Antibody Fv design against Echinimonadaceae acylphosphatase

The target was an acylphosphatase from Echinimonadaceae, a small enzyme that hydrolyzes acyl phosphates. Its site spanned an acidic helix face, a neighboring strand and nearby loops.

Target sequence: MSQAAFKGYISGLVQGVGFRFHTMQKAQQLYLNGYAENLADGRVCVYAEGEMNHLQNLVDWLEEGPPSAQVSTITVEWQEQIGIEGFDIR

Starting Fv: VH: EVQLVESGGGLVQPGGSLRLSCAASGFTLISHRMHWVRQAPGKGLEWVASIHPNTGGISYADSVKGRFTISADTSKNTAYLQMNSLRAEDTAVYYCARHPRLSSGVTYRLGPDYWGQGTLVTVSS VL: DIQMTQSPSSLSASVGDRVTITCRASQSLYYIAVAWYQQKPGKAPKLLIYSTDNLQSGVPSRFSGSRSGTDFTLTISSLQPEDFATYYCQQGGSNKFLTFGQGTKVELK

Computed backbone of the complex, before any changes:
Amino acid sequence: MSQAAFKGYISGLVQGVGFRFHTMQKAQQLYLNGYAENLADGRVCVYAEGEMNHLQNLVDWLEEGPPSAQVSTITVEWQEQIGIEGFDIR
Amino acid sequence: EVQLVESGGGLVQPGGSLRLSCAASGFTLISHRMHWVRQAPGKGLEWVASIHPNTGGISYADSVKGRFTISADTSKNTAYLQMNSLRAEDTAVYYCARHPRLSSGVTYRLGPDYWGQGTLVTVSS
Amino acid sequence: DIQMTQSPSSLSASVGDRVTITCRASQSLYYIAVAWYQQKPGKAPKLLIYSTDNLQSGVPSRFSGSRSGTDFTLTISSLQPEDFATYYCQQGGSNKFLTFGQGTKVELK
Repeated sequence: MSQAAFKGYISGLVQGVGFRFHTMQKAQQLYLNGYAENLADGRVCVYAEGEMNHLQNLVDWLEEGPPSAQVSTITVEWQEQIGIEGFDIR
Repeated sequence: EVQLVESGGGLVQPGGSLRLSCAASGFTLISHRMHWVRQAPGKGLEWVASIHPNTGGISYADSVKGRFTISADTSKNTAYLQMNSLRAEDTAVYYCARHPRLSSGVTYRLGPDYWGQGTLVTVSS
Repeated sequence: DIQMTQSPSSLSASVGDRVTITCRASQSLYYIAVAWYQQKPGKAPKLLIYSTDNLQSGVPSRFSGSRSGTDFTLTISSLQPEDFATYYCQQGGSNKFLTFGQGTKVELK
């Protein structure tokens, strides 16, 4: 499986609902490195890198989000890896 | 080519049951959130239920909670709607619809992009 | 829950007319966006516009979408005979449920 990375921007009721924490948990289950952060405009930004199939599974999960989240839209930009170790909440 | 084919509709008495099927082709069902949306004769569109087979996420409209069950069999590339305790107000054409996947490039996803032809359910005494 | 109220419920227009259909969201939230669907009698709905103003592939450029506050608008710049149909908006503010407007029937004079 090929190695890849993406940066995703998630809109909706996505801050203050455990989104970043659950994203970290899911990324760890999928052996993905990166970070999740709240943006000032109310979105969550997720960067992830690793195996393409695992990244696609993370994208699928981000459309669902944790139980208390309501995801409206996601923008996903595929990019080159930047070489992050672990998965950080920012 | 993406196709969705609903089946299993028919005439049923109040209190009865039906199981609707949505056979998908041209894409892998496990990767997409799927919806059931119904339309009563001469009326507008009403969302019924959704499932994301990969994540296990399931949601129901309040009007059908406890009576309908959405499911998917990914080995058959098919989604299902089990309808129990049917009422006259459940009479409608039932569509299955696909939510687009965000696996390619920058995309913005809001709801279903492909719909089946529908299957008619008539609940009548 | 976010409710979408469409107006008008029906309209009559001539070929070549500019047609405008509005959906109003019940709440003013930054993340609300809409999709627009066309449905002809006896057929399934067809996606026209996603994410408020993005044209779906294969849809003629005479269709466009816009937003002003809680008002979302579908515009047909020059109505064609094949545009006789009912149009629905659908809000995309929640992945947990879909909400459709009541529909607008566009009839040719």

All structures and binding effects here came from computation, not experiment. H: and L: mark the binder's heavy and light chains, and residues without a prefix belong to the target. Numbering is sequential along each chain. Each candidate was built on, and compared with, the current lead, initially the starting Fv.

1. L:p.Tyr31Phe removed a hydroxyl in CDR-L1, where the tyrosine lay against Ser11, Gly12, Leu13 and Ser72 and hydrogen-bonded to Ser72 through its backbone. Predicted affinity for the target decreased relative to the current lead. No reliable pose emerged, so contacts could not explain the loss.

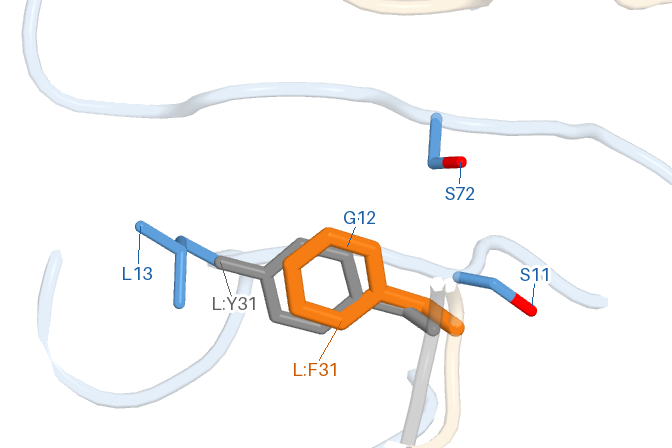
L:p.Tyr31Phe beside Ser11, Gly12, Leu13 and Ser72, with the old side chain gray, the new one orange and target residues blue. Here and below, any dashes link polar atoms that lie close in one sampled model; only those that persist from model to model count as bonds in the text.

2. H:p.Asn54Tyr replaced a CDR-H2 asparagine that hydrogen-bonded to Asp60 on the helix. Predicted affinity for this variant went down. Losing that bond may have mattered, but the complex was too uncertain to tell.

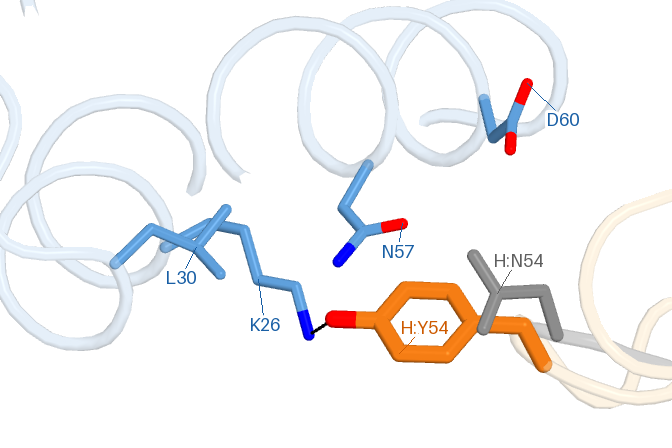
H:p.Asn54Tyr near Asn57 and Asp60.

3. H:p.Gly105Trp + H:p.Thr107Met + L:p.Tyr31Gln enlarged CDR-H3 residues that grazed Val76 and Trp78 (H:Gly105) and Ile74 and Thr75 (H:Thr107), and removed the ring lying against Ser11 to Leu13 and Ser72. The combination was predicted to be strongly unfavorable. It gave no dependable pose, and no single edit could be blamed.

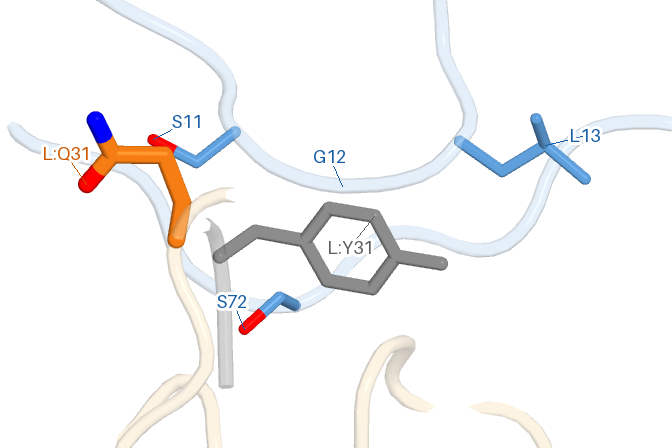
L:p.Tyr31Gln laid onto the earlier design's pose, with Ser11, Gly12, Leu13 and Ser72.

4. H:p.Ser104Ile changed a CDR-H3 serine that only brushed Trp78. Modelled affinity increased, and this candidate became the current lead. The isoleucine packed against Phe6, Val59, Val76, Glu77 and Trp78, probably burying a largely hydrophobic patch that serine had left uncovered. H:Leu102 gained a backbone hydrogen bond to Gln56, while L:Tyr30 lost its bonds to the Gly12 and Gly42 backbones.

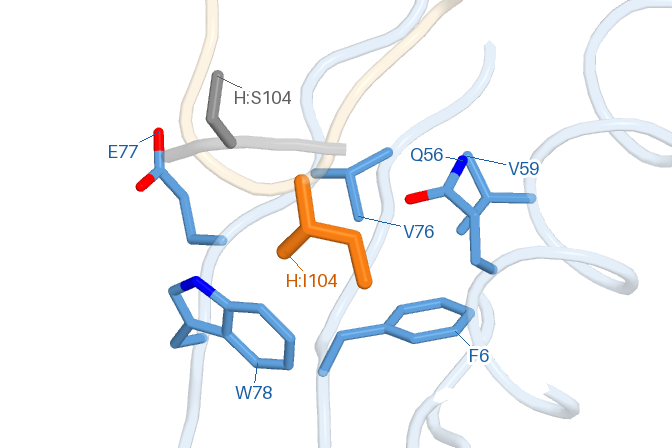
H:p.Ser104Ile among Phe6, Val59, Val76 and Trp78.

5. H:p.Asn54Tyr + H:p.Leu102Arg + H:p.Ile104Trp altered the Asp60 partner, the leucine resting on Val59 and Ile74, and the isoleucine in the Phe6 patch. Predicted affinity went down sharply. No trustworthy pose was found, though a charge and a bulky ring could plausibly have disrupted the hydrophobic packing.

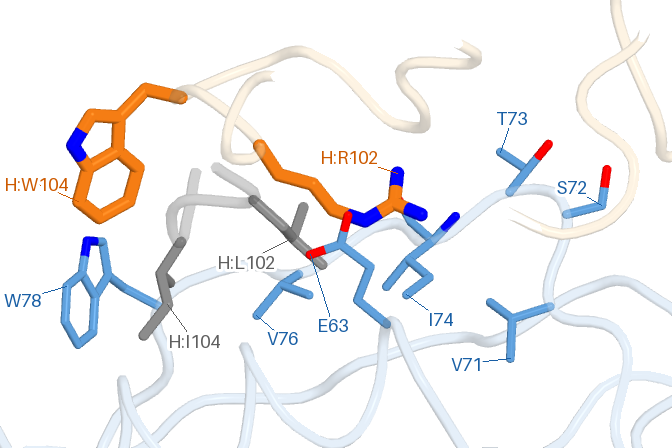
H:p.Leu102Arg + H:p.Ile104Trp laid onto the earlier design's pose, with Glu63, Ile74, Val76 and Trp78.

6. H:p.Asn54Tyr again replaced the asparagine bonded to Asp60, now with H:Ile104 present. It had essentially no predicted effect and was not kept. The tyrosine lay against Asn57 and Asp60, perhaps making up for the lost bond. The contrast with candidate 2 suggested that this edit's effect depended on its background.

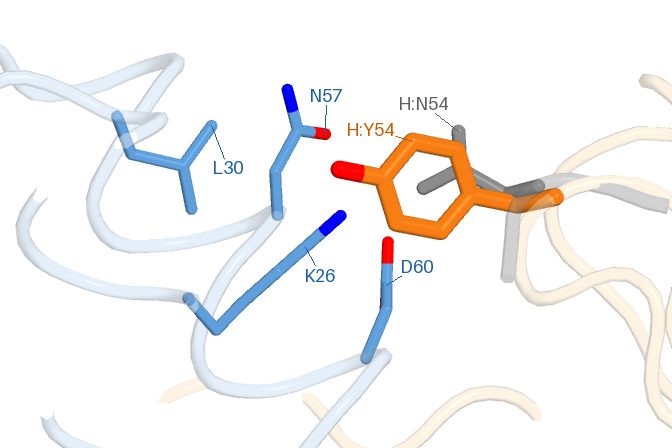
H:p.Asn54Tyr alongside Asn57 and Asp60.

7. H:p.Thr55Asn + L:p.Lys96Tyr changed a CDR-H2 threonine touching Asp60 and Glu64, and a CDR-L3 lysine that touched Glu64 and hydrogen-bonded to the Pro66, Pro67 and Ala69 backbones. Computed affinity decreased greatly, and the binder could not be placed reliably. Losing a positive charge beside those carbonyls was one possible cause.

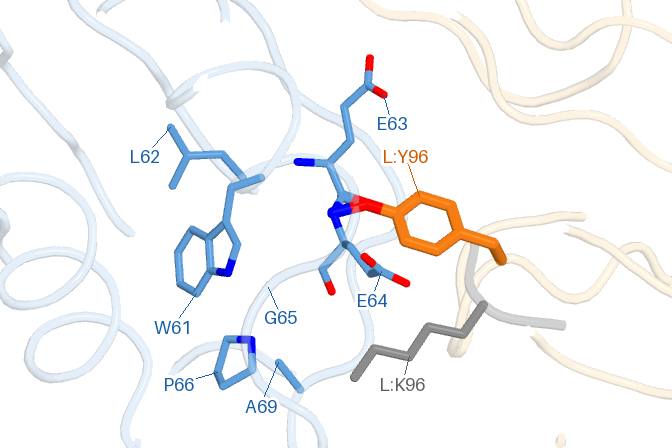
L:p.Lys96Tyr near Glu64, Gly65, Pro66 and Ala69.

8. L:p.Ala33Ile enlarged a CDR-L1 residue with no consistent target contact. Predicted affinity stayed about the same, and the edit was dropped. The isoleucine reached Thr73 and L:Tyr30 regained its bonds to Gly12 and Gly42, but the added contacts brought no evident benefit.

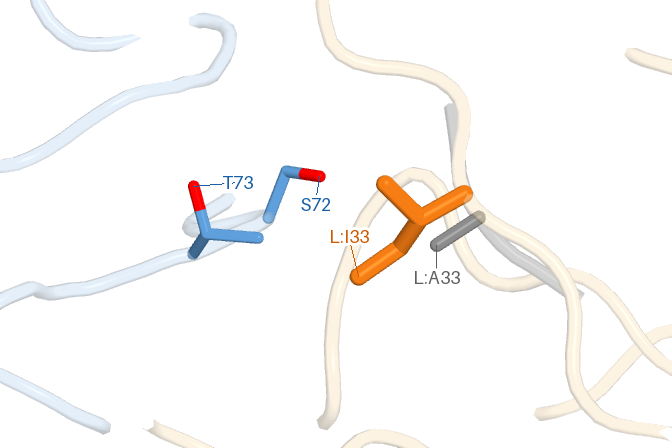
L:p.Ala33Ile beside Ser72 and Thr73.

9. H:p.Tyr108Ser + L:p.Tyr31Phe changed a CDR-H3 tyrosine lying on Glu63 and Thr73, and the CDR-L1 tyrosine on Gly12 and Ser72. The pair was favorable in the model and became the current lead. H:Ser108 hydrogen-bonded to the Ile74 backbone, H:Val106 paired backbone to backbone with Val76, and H:Thr107 bonded to Thr75. L:Phe31 covered Gly12, Leu13 and Ser72. The smaller serine may have let CDR-H3 settle along the strand, although neither edit was tested alone on this background.

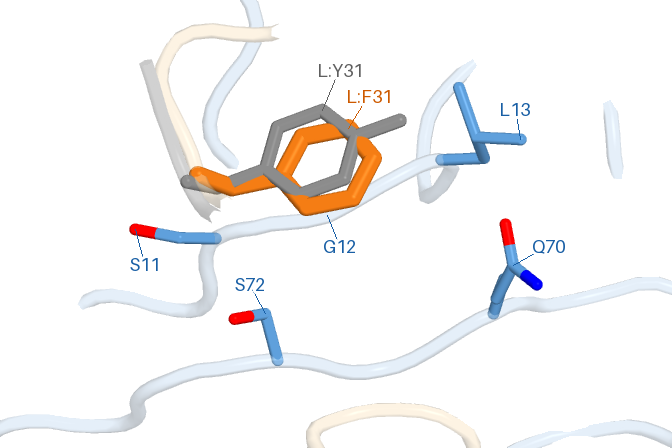
L:p.Tyr31Phe with Gly12, Leu13, Gln70 and Ser72.

10. H:p.Thr55Val swapped a hydroxyl for a methyl in a residue that now touched only Asp60. Predicted affinity increased, making this the current lead. Valine contacted Asp60, Trp61 and Glu64. With shape nearly unchanged, the gain probably came from a better nonpolar match to the tryptophan and the carbon portions of the acidic side chains.

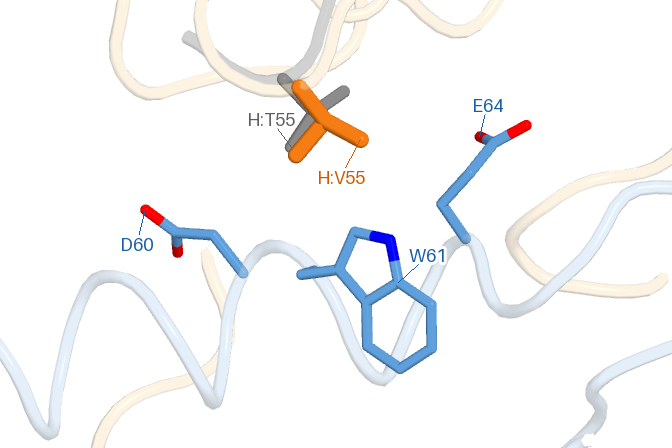
H:p.Thr55Val against Asp60, Trp61 and Glu64.

11. H:p.Asn54Asp + L:p.Phe31Tyr + L:p.Lys96Tyr altered the Asp60 partner, the ring on Gly12, Leu13 and Ser72, and the lysine bonded to the Pro67 and Ala69 backbones. Predicted affinity went down steeply, with no credible pose. Adding an acid and removing a base near an acidic helix may have been costly, but the effects were not separable.

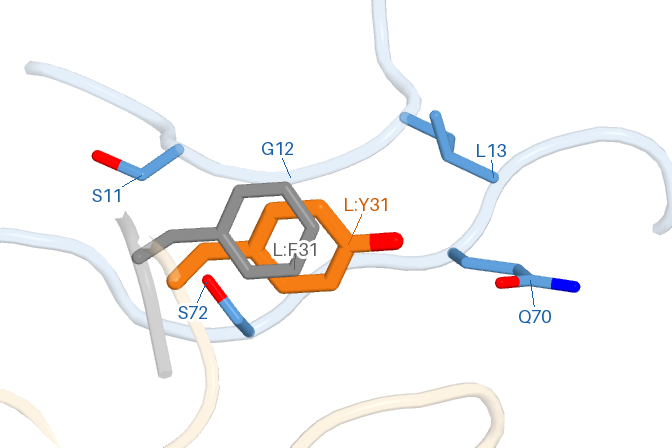
L:p.Phe31Tyr near Ser11, Gly12, Leu13 and Ser72.

12. H:p.Asn54Tyr + L:p.Lys96Arg replaced the asparagine bonded to Asp60 and the lysine bonded to Pro67 and Ala69. The pair was computed to be unfavorable. The tyrosine rested on Asn57 and Asp60, while the arginine formed a salt bridge with Glu64 and bonded to the backbone from Glu64 to Pro67. These plausible contacts did not explain the decline.

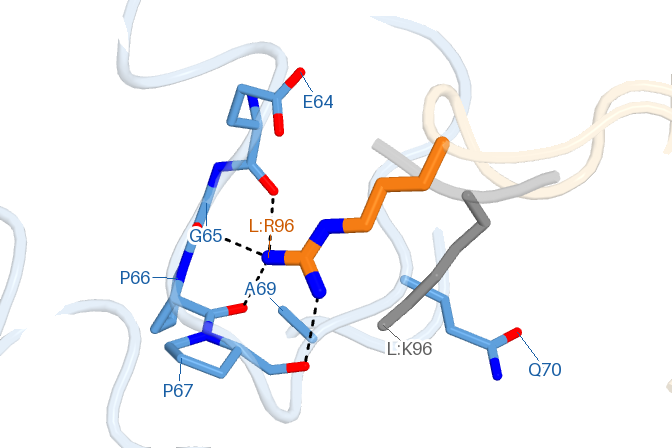
L:p.Lys96Arg beside Glu64, Gly65, Pro66 and Pro67.

13. H:p.His99Arg changed a CDR-H3 histidine that made no stable target contact. Modelled affinity decreased greatly. The arginine formed a salt bridge with Glu63, but H:Ile104 lost contact with Val59. The long, charged side chain may have shifted the loop or been costly to bury.

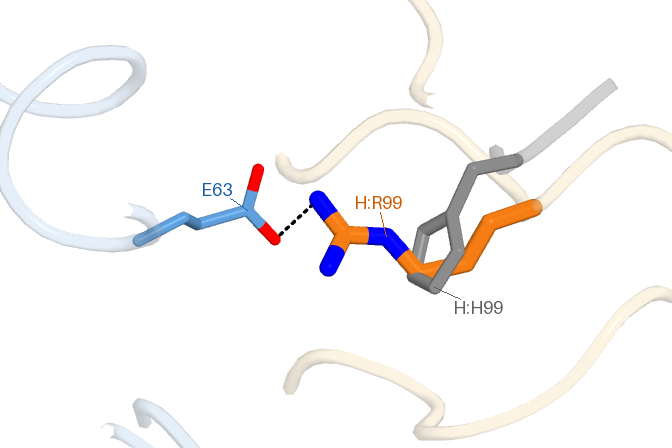
H:p.His99Arg near Glu63.

14. H:p.Arg101Ser + H:p.Thr107Asn + L:p.Ser94Val replaced an arginine touching Gln56 and salt-bridged to Asp60, the threonine bonded to Thr75, and a CDR-L3 serine paired through its backbone with Val71. Predicted affinity went far down, and the pose was unresolved. The lost salt bridge was a reasonable but untested suspect.

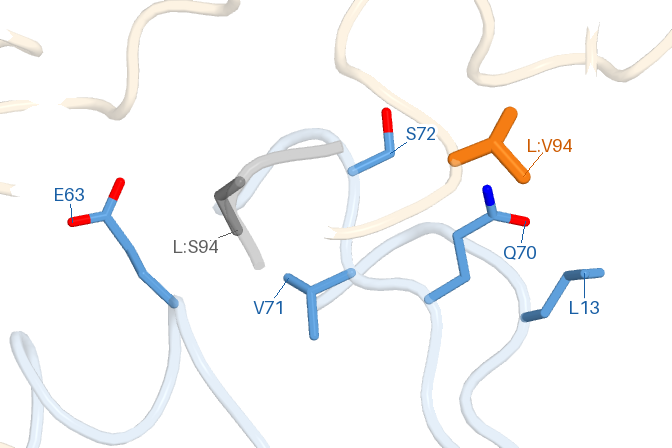
L:p.Ser94Val laid onto the earlier design's pose, with Gln70, Val71 and Ser72.

15. L:p.Lys96Leu removed the amine bonded to the Pro67 and Ala69 backbones. The predicted effect was strongly unfavorable. Leucine lay against Gln70 and Ser72 instead. Its side chain cannot donate hydrogen bonds, which suggested that the loop's carbonyls needed a donor, ideally a positive one.

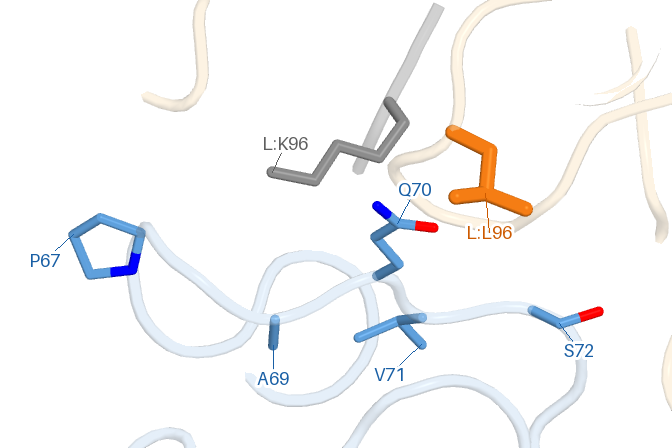
L:p.Lys96Leu near Pro67, Ala69, Gln70 and Ser72.

16. H:p.Ser103Asn + H:p.Ile104Phe + L:p.Phe31His changed a serine skimming Gln56 and Val76, the isoleucine against Phe6, Leu55, Val59, Val76 and Trp78, and the ring on Gly12, Leu13 and Ser72. Computed affinity decreased sharply, leaving no reliable pose. As in candidate 5, an aromatic may have fitted poorly at H:104, but the other edits confounded that reading.

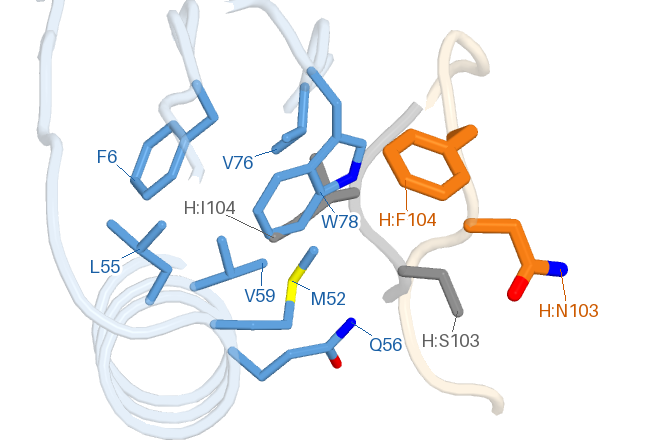
H:p.Ser103Asn + H:p.Ile104Phe with Phe6, Leu55, Gln56, Val59, Val76 and Trp78.

17. H:p.Leu102Phe enlarged a leucine that sat on Val59, Glu63, Ile74 and Val76 and bonded to Gln56 through its backbone. Predicted affinity went down markedly. Phenylalanine kept the packing partners but not the Gln56 bond. H:Arg101 also left Gln56, and H:Val106 lost its pairing with Val76, so the ring probably pried the loop away.

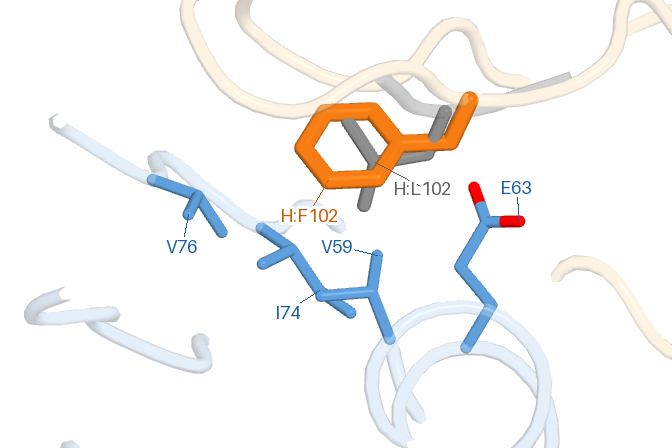
H:p.Leu102Phe among Val59, Glu63, Ile74 and Val76.

18. H:p.Val106Ser + L:p.Gly93Ala + L:p.Lys96Arg changed the valine paired with Val76, a CDR-L3 glycine lightly touching Val71 and Ser72, and the lysine bonded to Pro67 and Ala69. The combination was predicted to be favorable and was kept. Serine preserved the backbone pairing, and alanine remained peripheral. Arginine formed a salt bridge with Glu64 and bonded to the backbone from Glu64 to Pro66. It may have helped, but it also appeared in candidate 12 and was never tested alone.

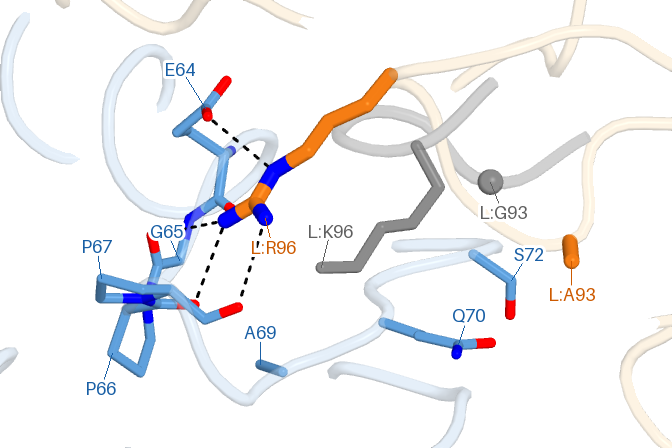
L:p.Gly93Ala + L:p.Lys96Arg with Glu64, Gly65, Pro66, Gln70 and Ser72.

Candidate 18 was the best overall, with a confidently modelled interface and far better predicted binding than the start. It carried H:p.Thr55Val + H:p.Ser104Ile + H:p.Val106Ser + H:p.Tyr108Ser + L:p.Tyr31Phe + L:p.Gly93Ala + L:p.Lys96Arg.

Final Fv: VH: EVQLVESGGGLVQPGGSLRLSCAASGFTLISHRMHWVRQAPGKGLEWVASIHPNVGGISYADSVKGRFTISADTSKNTAYLQMNSLRAEDTAVYYCARHPRLSIGSTSRLGPDYWGQGTLVTVSS VL: DIQMTQSPSSLSASVGDRVTITCRASQSLYFIAVAWYQQKPGKAPKLLIYSTDNLQSGVPSRFSGSRSGTDFTLTISSLQPEDFATYYCQQGASNRFLTFGQGTKVELK

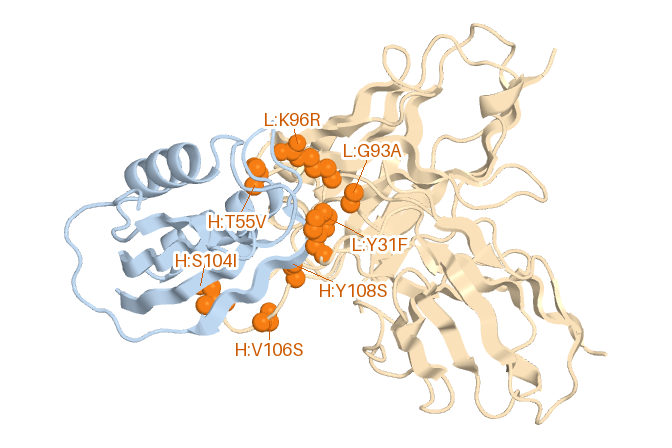
The whole final complex, with the target pale blue, the binder pale orange and side chains that differ from the start as orange spheres.

Overall, the predictions favored medium-sized aliphatic side chains on the target's hydrophobic surfaces: H:Ile104 at Phe6 and Trp78, H:Leu102 at Val59 and Ile74, and H:Val55 at Trp61. The best designs ran CDR-H3 residues H:106 to H:108 along the Ile74 to Val76 strand, with a small residue at H:108. They also kept an aromatic at L:31 over Gly12 and Leu13, and L:Asn95 paired with Val71. Positive side chains met the acidic helix and its following loop, with H:Arg101 at Asp60, H:Arg33 at Glu64, and lysine or arginine at L:96 facing the backbone carbonyls.

The predictions argued against phenylalanine at H:102, arginine at H:99 and an uncharged residue at L:96. Aromatics at H:104 were doubtful, though seen only in combinations, and tyrosine at H:54 never brought a gain. An added contact or salt bridge was not enough in itself, especially when the existing CDR-H3 contacts loosened.